# Fitting a nanobody to a helical surface of charged and nonpolar residues

A protein surface that mixes charges with oily side chains poses a chemical problem. Covering nonpolar groups is usually favorable, but taking water away from a neighboring charge is costly unless a polar partner replaces it. A helical site on a periplasmic heavy metal sensor from Flavobacterium presents this mixture to a nanobody (VHH). Every complex here is a computed model, and every binding outcome is a prediction from such models, not a measurement.

The target sequence, possibly one domain of the protein: MLAFTINANAQENKSNAQENAKKESLELAQVVGISGTQVADFERLFEMKNQTLEIQDLSVERRTEMTRIVDLKIRASLTAEQMAKLEANTALYNKLVGKQPEKK

The starting nanobody: QVQLQESGGGLVQAGESLRLSCAASGGTSSINVMGWFRQAPGKEREFVASIRWSGGSTYAMDFVKGRFTISRDNSKNTLYLQMNSLKPEDTAVYYCAADRVYLAPTKAEAWYYWGQGTQVTVSS

Co-folded model of the target and the binder:
Amino acid sequence: MLAFTINANAQENKSNAQENAKKESLELAQVVGISGTQVADFERLFEMKNQTLEIQDLSVERRTEMTRIVDLKIRASLTAEQMAKLEANTALYNKLVGKQPEKK
Amino acid sequence: QVQLQESGGGLVQAGESLRLSCAASGGTSSINVMGWFRQAPGKEREFVASIRWSGGSTYAMDFVKGRFTISRDNSKNTLYLQMNSLKPEDTAVYYCAADRVYLAPTKAEAWYYWGQGTQVTVSS
């Protein structure tokens, strides 16, 4: 039964953003080693990033500011050793900050 | 969208107390942390204290521990800073800040929502 009478797209988008954020925080933990409390805080950061990326007609300016803020919070929260491990994994790092894919 | 308004600043003598308030309005359901910064003339904004919106856990800088207490009133969407045993070096504009995410709380540039500030002046 569809017990939910609300918009399925809106419901699905919220679930995907949160689910992806959980995965992303756990991926960060696997690569750099973060504490259990940090996992929850990073999950919220990545949920914010994912929700922003779902905005219809997201401007370049707003995406760039989101990426800057996310990157700043990551860098300020990790040790230099942890940050080096993350920087070495360019694909993960770009995904976590929501960097726009480069054109080829 | 989120709007923050500080109040309660003023001129006090060293050793006295003052309570700052910050009323939050607008889309406050997105806020997960609130905090206080201060800026003395010619200096950069300095983190003072933060409180998680859920659970109410707090973090404060060592230079204010034991003297300043951050708190909130959910029913009024209001953040407080109780400032006791004030010293002339506490003189600054105090800013309320809010954000969706509790990470990097000591970095002013990482906070998204800001109030206009309230002046606190402590005379010797």
């Amino acid at each position: 039964m569809l017990a939910f009478t609300i918009n399925a797209n809106a419901q699905e988008n919220k679930s995907n953003a949160q689910e992806n954020a959980k995965k992303e925080s756990l991926e960060l933990a696997q690569v750099v080693g973060i504490s259990g409390t940090q996992v929850a805080d990073f999950e919220r950061l990545f949920e914010m990033k994912n929700q922003t990326l779902e905005i219809q007609d997201l401007s370049v300016e707003r995406r760039t500011e989101m990426t800057r803020i996310v990157d700043l919070k990551i860098r300020a929260s990790l040790t230099a050793e942890q940050m080096a491990k993350l920087e070495a994994n360019t694909a993960l790092y770009n995904k976590l900050v929501g960097k726009q894919p480069e054109k080829k | 969208q989120v709007q923050l308004q500080e109040s309660g600043g003023g001129l006090v003598q060293a050793g006295e107390s003052l309570r700052l308030s910050c009323a939050a309005s607008g889309g406050t359901s997105s806020i997960n942390v609130m905090g206080w910064f201060r800026q003395a003339p010619g200096k950069e904004r300095e983190f003072v204290a933060s409180i998680r919106w859920s659970g109410g856990s707090t973090y404060a800088m060592d230079f204010v521990k034991g003297r300043f207490t951050i708190s909130r009133d959910n029913s009024k969407n209001t953040l407080y800073l109780q400032m006791n045993s004030l010293k002339p070096e506490d003189t600054a504009v105090y800013y309320c800040a809010a954000d969706r995410v509790y990470l990097a709380p000591t970095k002013a540039e990482a906070w998204y929502y800001w109030g206009q500030g309230t002046q606190v002046t402590v005379s010797s």

Numbering is sequential along each chain, not by an antibody scheme. At the start, the binder's Asn32 in CDR1 rests against target Arg44, and its Arg52 in CDR2 forms a salt bridge with target Asp41. CDR3 supplies the remaining contacts. Each mutant is built on and compared with the template, the best design so far, and every swap is in the binder.

## Mutant 1

What follows from swapping Arg52 to Leu in CDR2?

Predicted affinity falls sharply. Arginine pairs with target Asp41, whereas the leucine mutant has no reliably modeled bound position. Leucine is shorter and uncharged, so losing the salt bridge is the likely cause.

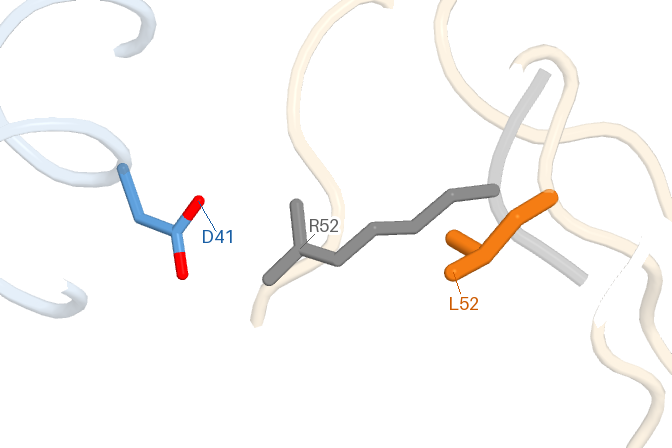
Arg52 to Leu beside target Asp41, with the old side chain gray, the new one orange and the target blue. Only one of the repeated predictions is pictured each time, with dashes for its possible hydrogen bonds; the text follows the consensus of the predictions, so the two can differ.

## Mutant 2

How does Tyr102 to Leu in CDR3 affect the design?

Predicted affinity is lower. The tyrosine only grazes target Asp41, yet the mutant cannot be placed with confidence. So light a contact hardly explains the result, though the ring may help shape the loop.

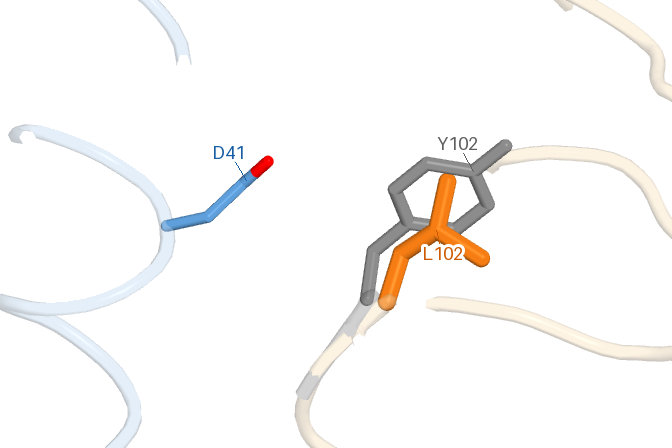
Tyr102 to Leu, shown with target Asp41.

## Mutant 3

What does Leu103 to Val do in CDR3?

Predicted affinity is about the same. Leucine lies against target Asp41, Phe42, Leu45 and Lys73, with a backbone hydrogen bond to Lys73. Valine gives up that bond and the Leu45 contact, and binder Asn32 leaves target Arg44. The remaining packing seems sufficient here, and the starting design stays the template.

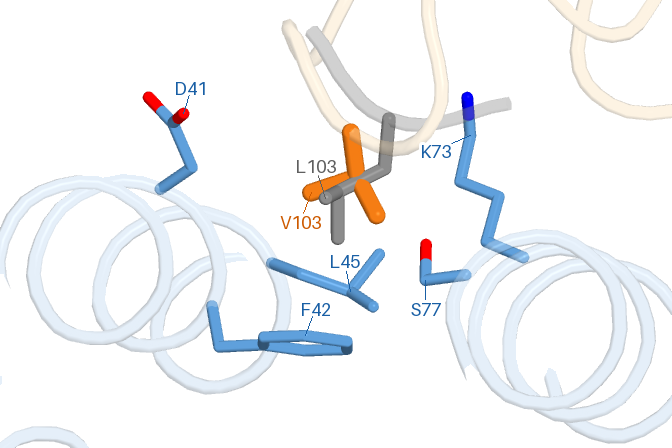
Leu103 to Val among target Asp41, Phe42, Leu45, Lys73 and Ser77.

## Mutant 4

What happens when Asn32 to Ser in CDR1 accompanies Thr106 to Gly and Trp111 to Tyr in CDR3?

Predicted affinity rises. Where asparagine simply leans on target Arg44, serine forms a hydrogen bond with it. Binder positions 106 and 111 have no lasting target contact before or after. The new bond may help, but so might a change in loop shape, and no swap can take sole credit. All three enter the template.

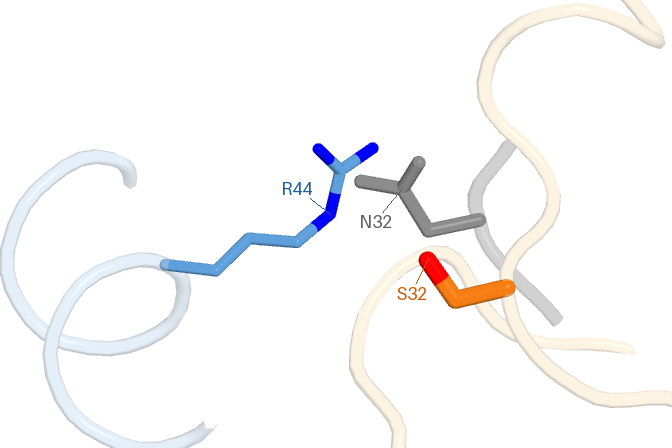
Asn32 to Ser next to target Arg44.

## Mutant 5

How do Ser32 to Asn, Ala104 to Gly and Lys107 to Arg act together?

They are predicted to diminish binding greatly. Position 32 trades its hydrogen bond to target Arg44 for simple packing. In CDR3, Ala104 only brushes target Ala76 and Ser77, while glycine makes a backbone hydrogen bond to Ser77. Arginine at 107 touches target Ala76, as lysine does.

Elsewhere, binder Leu103 gains target Ser77, but binder Val101 loses target Met48. Lost contacts and glycine's flexibility may outweigh the gains, although the swaps cannot be judged separately.

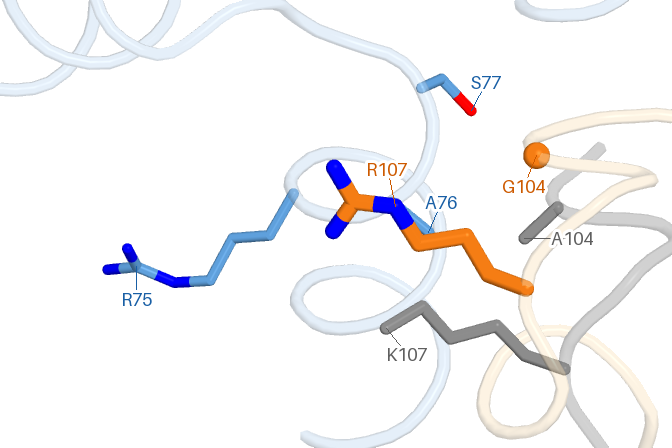
Lys107 to Arg and Ala104 to Gly near target Arg75, Ala76 and Ser77.

## Mutant 6

What is the effect of Ala104 to Leu?

Predicted affinity is far lower. Alanine skims target Ala76 and Ser77, and with leucine no convincing complex emerges. There may be room for a methyl group against this helix, but too little for a larger, branched side chain.

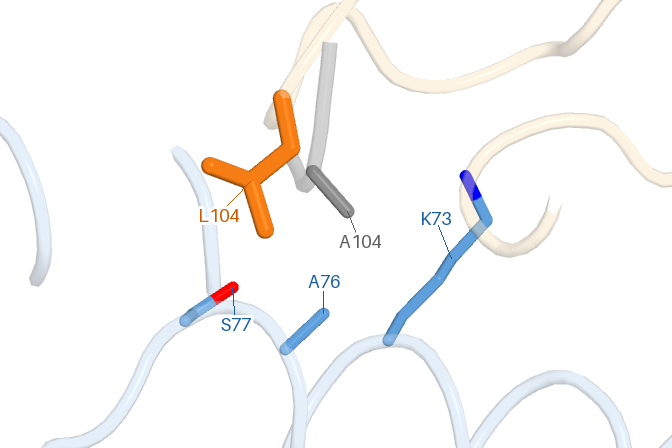
Ala104 to Leu with target Lys73, Ala76 and Ser77.

## Mutant 7

How does Leu103 to Val fare on the template carrying Ser32, Gly106 and Tyr111?

Predicted affinity falls. Valine keeps target Asp41, Phe42 and Lys73 but again misses Leu45, probably because it is a carbon shorter. The same swap is roughly neutral in mutant 3, so its cost appears to depend on the surrounding sequence. The contacts do not show why.

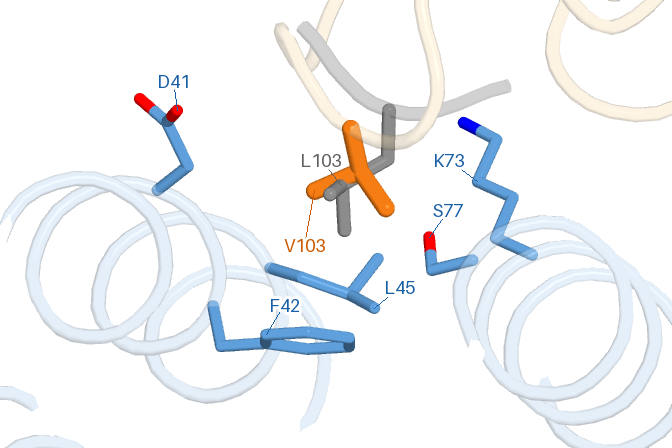
Leu103 to Val, drawn with target Asp41, Phe42, Leu45, Lys73 and Ser77.

## Mutant 8

What comes of Arg52 to Tyr?

The swap is predicted to diminish binding severely. Arginine's salt bridge to target Asp41 is removed, and the binder's placement becomes uncertain. Tyrosine can donate a hydrogen bond but, like leucine, has no positive charge, which suggests that charge matters at this position.

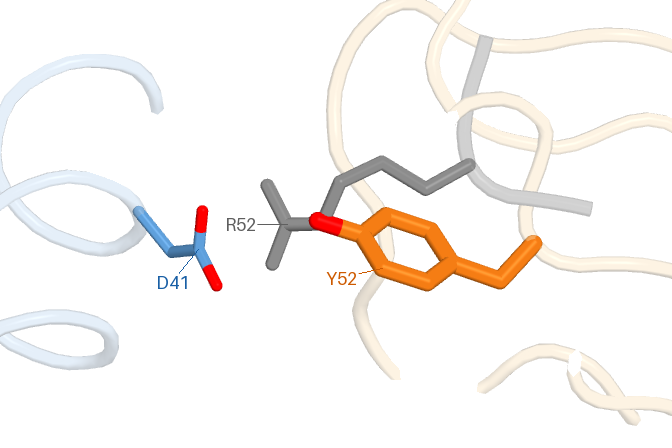
Arg52 to Tyr beside target Asp41.

## Mutant 9

How does the design respond to Ala110 to Val in CDR3?

Predicted affinity is higher. In the template, alanine makes a backbone hydrogen bond to target Lys73, and valine packs against that lysine instead. Binder Leu103 also gains contact with target Ser77, and binder Lys107 gains a hydrogen bond to the backbone of target Ala76.

Lysine has a long hydrocarbon stem below its charge, which valine's extra methyl groups plausibly cover while settling the loop. Val110 joins the template.

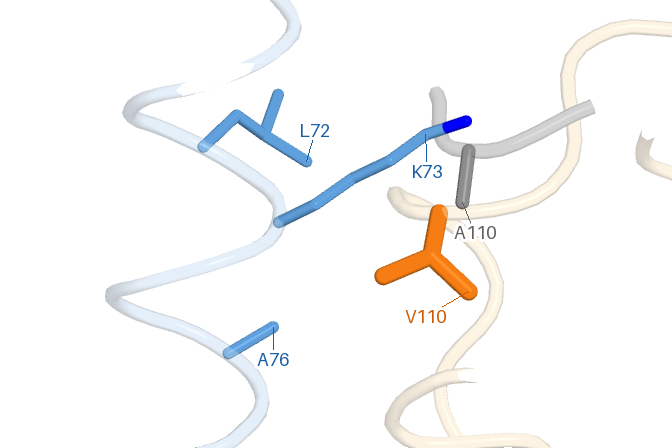
Ala110 to Val near target Leu72, Lys73 and Ala76.

## Mutant 10

What results from Leu103 to Glu?

Predicted affinity falls steeply. Leucine now sits against target Asp41, Phe42, Leu45 and Ser77, while the glutamate mutant finds no dependable fit. A carboxylate here would probably lose water beside nonpolar groups and be repelled by Asp41.

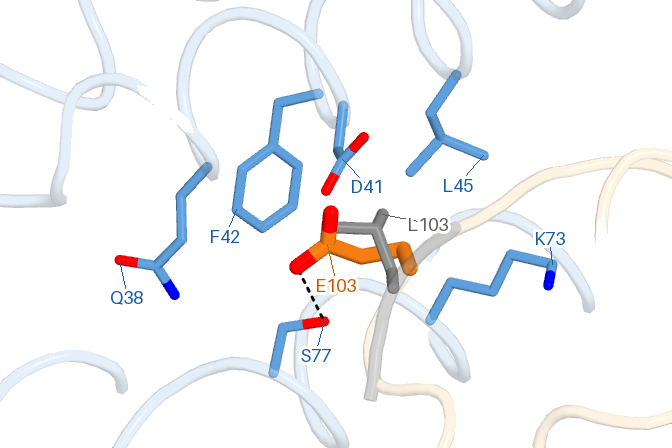
Leu103 to Glu among target Gln38, Asp41, Phe42, Leu45, Lys73 and Ser77.

## Mutant 11

What is the combined effect of Asp99 to Thr, Tyr102 to Trp and Leu103 to Ile in CDR3?

Predicted affinity is much lower. In the template, binder Asp99 forms a salt bridge with target Lys73, Tyr102 rests on target Asp41, and Leu103 covers the patch around target Phe42. The mutant yields no trustworthy arrangement. Lost charge, a larger ring and altered branching could each contribute.

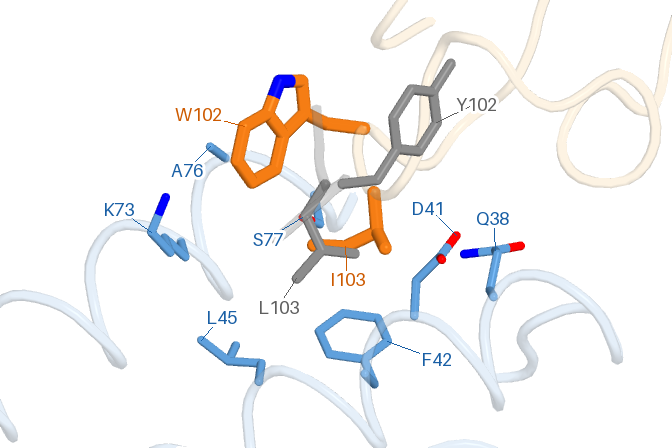
Leu103 to Ile and Tyr102 to Trp, with target residues including Asp41, Phe42, Leu45 and Lys73.

## Mutant 12

What does Asp99 to Thr do alone?

It is predicted to diminish binding greatly. Neutral threonine cannot reproduce the salt bridge to target Lys73, and the complex is no longer confidently modeled. That ion pair appears to be an anchor. This swap could account for mutant 11, but that does not make the other two harmless.

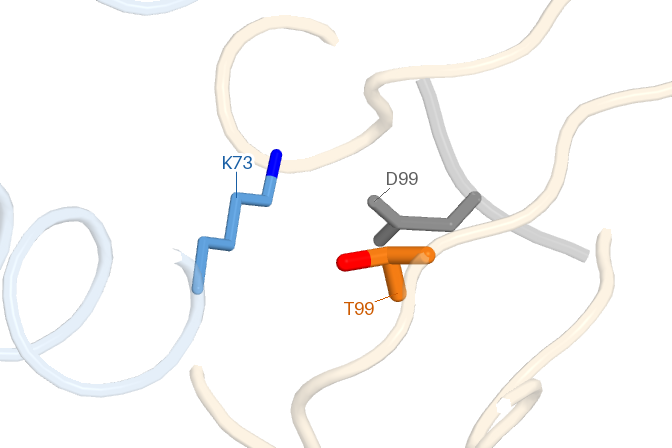
Asp99 to Thr beside target Lys73.

## Mutant 13

How does Tyr102 to Phe compare with the template?

Predicted affinity is essentially unchanged. Both rings lie against target Asp41, so the hydroxyl seems dispensable. Taken with the leucine result on the starting design, this suggests that the aromatic ring is the useful part. The template keeps tyrosine.

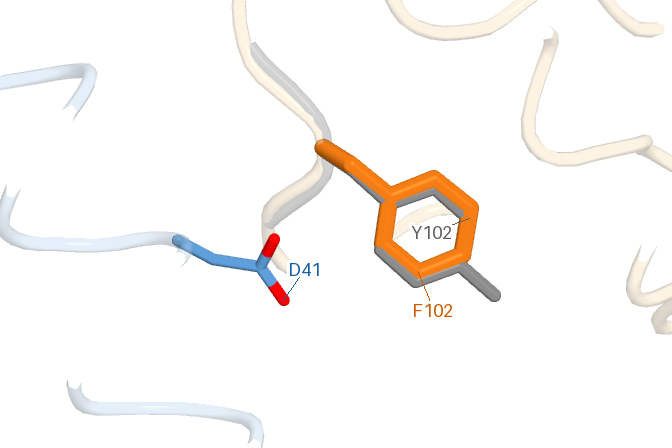
Tyr102 to Phe next to target Asp41.

## Mutant 14

What follows from Tyr102 to Glu, Lys107 to Val and Tyr111 to Trp together?

Predicted affinity falls a long way. In the template, Tyr102 touches target Asp41, Lys107 packs and hydrogen-bonds at target Ala76, and Tyr111 has no persistent target contact. The mutant's bound position is unresolved. Glutamate may repel Asp41, and valine's side chain cannot donate a hydrogen bond, but neither effect is isolated.

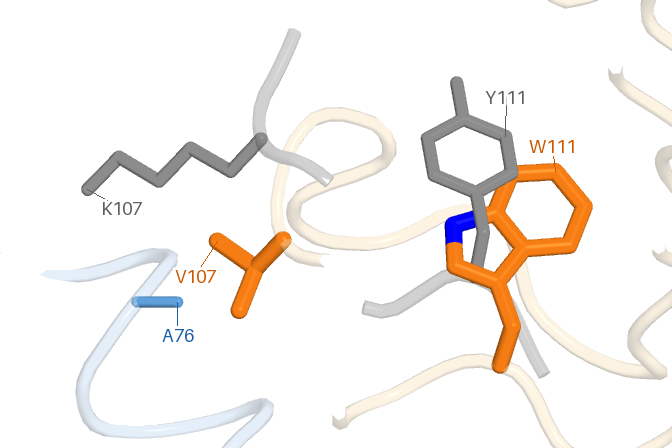
Lys107 to Val and Tyr111 to Trp, shown with target Ala76.

## Mutant 15

What happens with Leu103 to Tyr?

Predicted affinity is far lower. Leucine's packing against target Asp41, Phe42, Leu45 and Ser77 gives way to an unreliable model. A long, rigid ring with a polar tip is probably a poor match for the space that leucine fills.

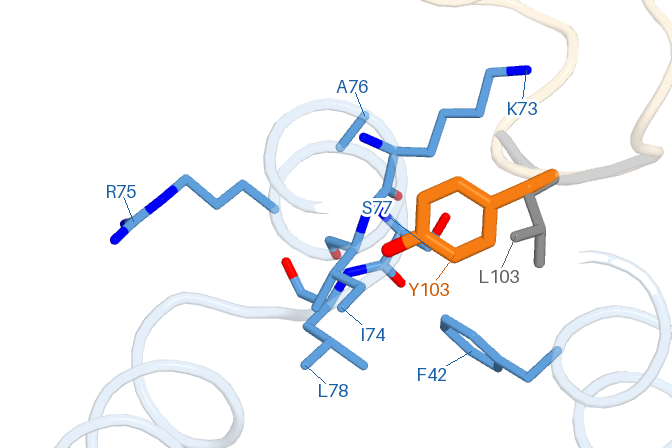
Leu103 to Tyr laid onto the template's pose, with target residues including Phe42, Lys73, Ala76 and Ser77.

## Mutant 16

How does Val110 to Asp affect the design?

Predicted affinity falls sharply. Aspartate replaces valine's packing against target Lys73 with a salt bridge and a backbone hydrogen bond, and binder Leu103 also gains contact with that lysine. However, binder Tyr102 loses target Asp41, and binder Lys107 loses its hydrogen bond to target Ala76.

Since Lys73 already pairs with binder Asp99, another carboxylate may not repay the cost of shedding its water. A new salt bridge need not improve a design.

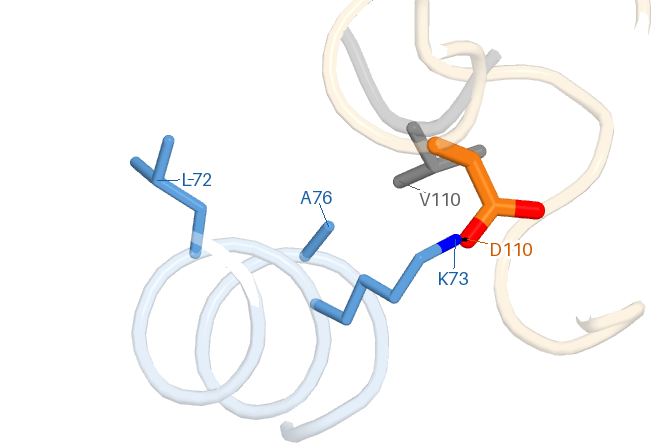
Val110 to Asp near target Leu72, Lys73 and Ala76.

## Mutant 17

What is the effect of Asp99 to Glu?

The swap is predicted to diminish binding by a wide margin. The salt bridge to target Lys73 survives, and binder Ser30 and Arg100 even gain backbone hydrogen bonds to target Arg44. These contacts do not explain the loss. One possibility is that the extra methylene strains the loop in keeping the charges paired.

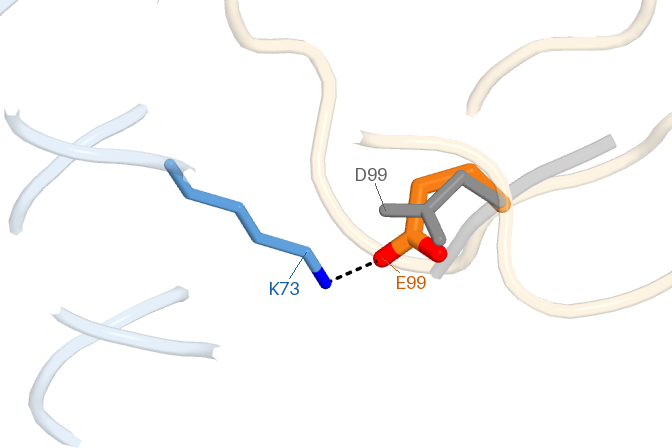
Asp99 to Glu beside target Lys73.

## Mutant 18

How do Arg52 to Trp, Tyr102 to Phe and Tyr112 to Pro fare together?

Predicted affinity is much lower. The template's Arg52 and Tyr102 meet target Asp41, and its Tyr112 in CDR3 lies on target Ile69, but the mutant has no well-defined placement. Phenylalanine alone is tolerated, so suspicion falls on the other swaps. Tryptophan removes a charge, while proline removes an aromatic ring and constrains the backbone.

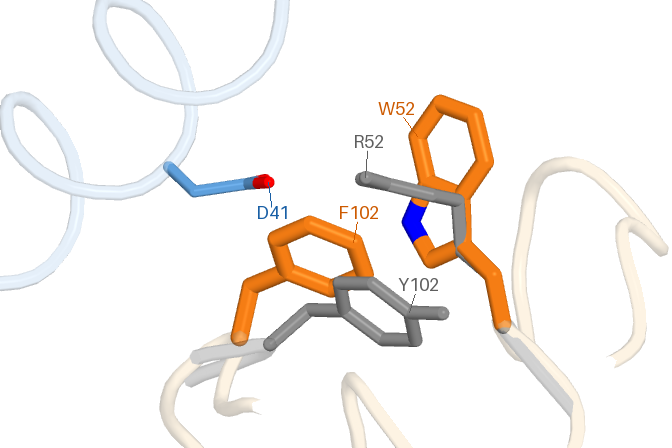
Tyr102 to Phe and Arg52 to Trp laid onto the template's pose, with target Asp41.

## What this target wants from a binder

The best design overall is mutant 9, which carries Asn32 to Ser, Thr106 to Gly, Ala110 to Val and Trp111 to Tyr. Its predicted affinity is far higher than that of the start, and its interface is modeled with confidence.

Its sequence: QVQLQESGGGLVQAGESLRLSCAASGGTSSISVMGWFRQAPGKEREFVASIRWSGGSTYAMDFVKGRFTISRDNSKNTLYLQMNSLKPEDTAVYYCAADRVYLAPGKAEVYYYWGQGTQVTVSS

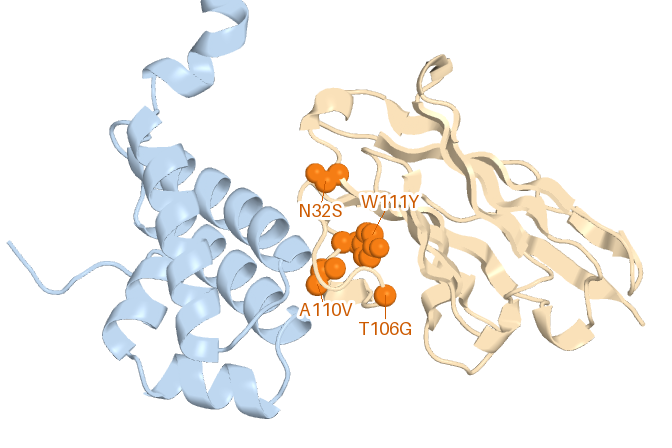
The whole final complex, with the target pale blue, the binder pale orange and the side chains that differ from the start as orange spheres.

The predictions favor charged anchors around a nonpolar center. Binder Arg52 pairs with target Asp41, and binder Asp99 with target Lys73. At 99, length appears to matter as well as charge. In the center, binder Leu103 covers target Phe42 and Leu45, and no replacement tried surpasses it. Binder Arg100 and Val101 meet target Met48, and binder Glu109 meets target Leu72, although these positions are never varied. Binder Tyr112 covers target Ile69 and is never varied alone.

Around this core, the models favor tyrosine or phenylalanine at binder position 102, a small alanine at 104, and a nonpolar valine at 110 against target Lys73. Binder Lys107 is retained, bonded to the backbone of target Ala76. The binder's Ser32, Gly106 and Tyr111 are supported only as a group, and none makes a steady contact in the final interface.

The predictions argue against neutralizing either anchor, lengthening the acid at 99, putting a bulky leucine at 104, placing an acid at 103 or 110, or exchanging Leu103 for the shorter valine or the larger tyrosine.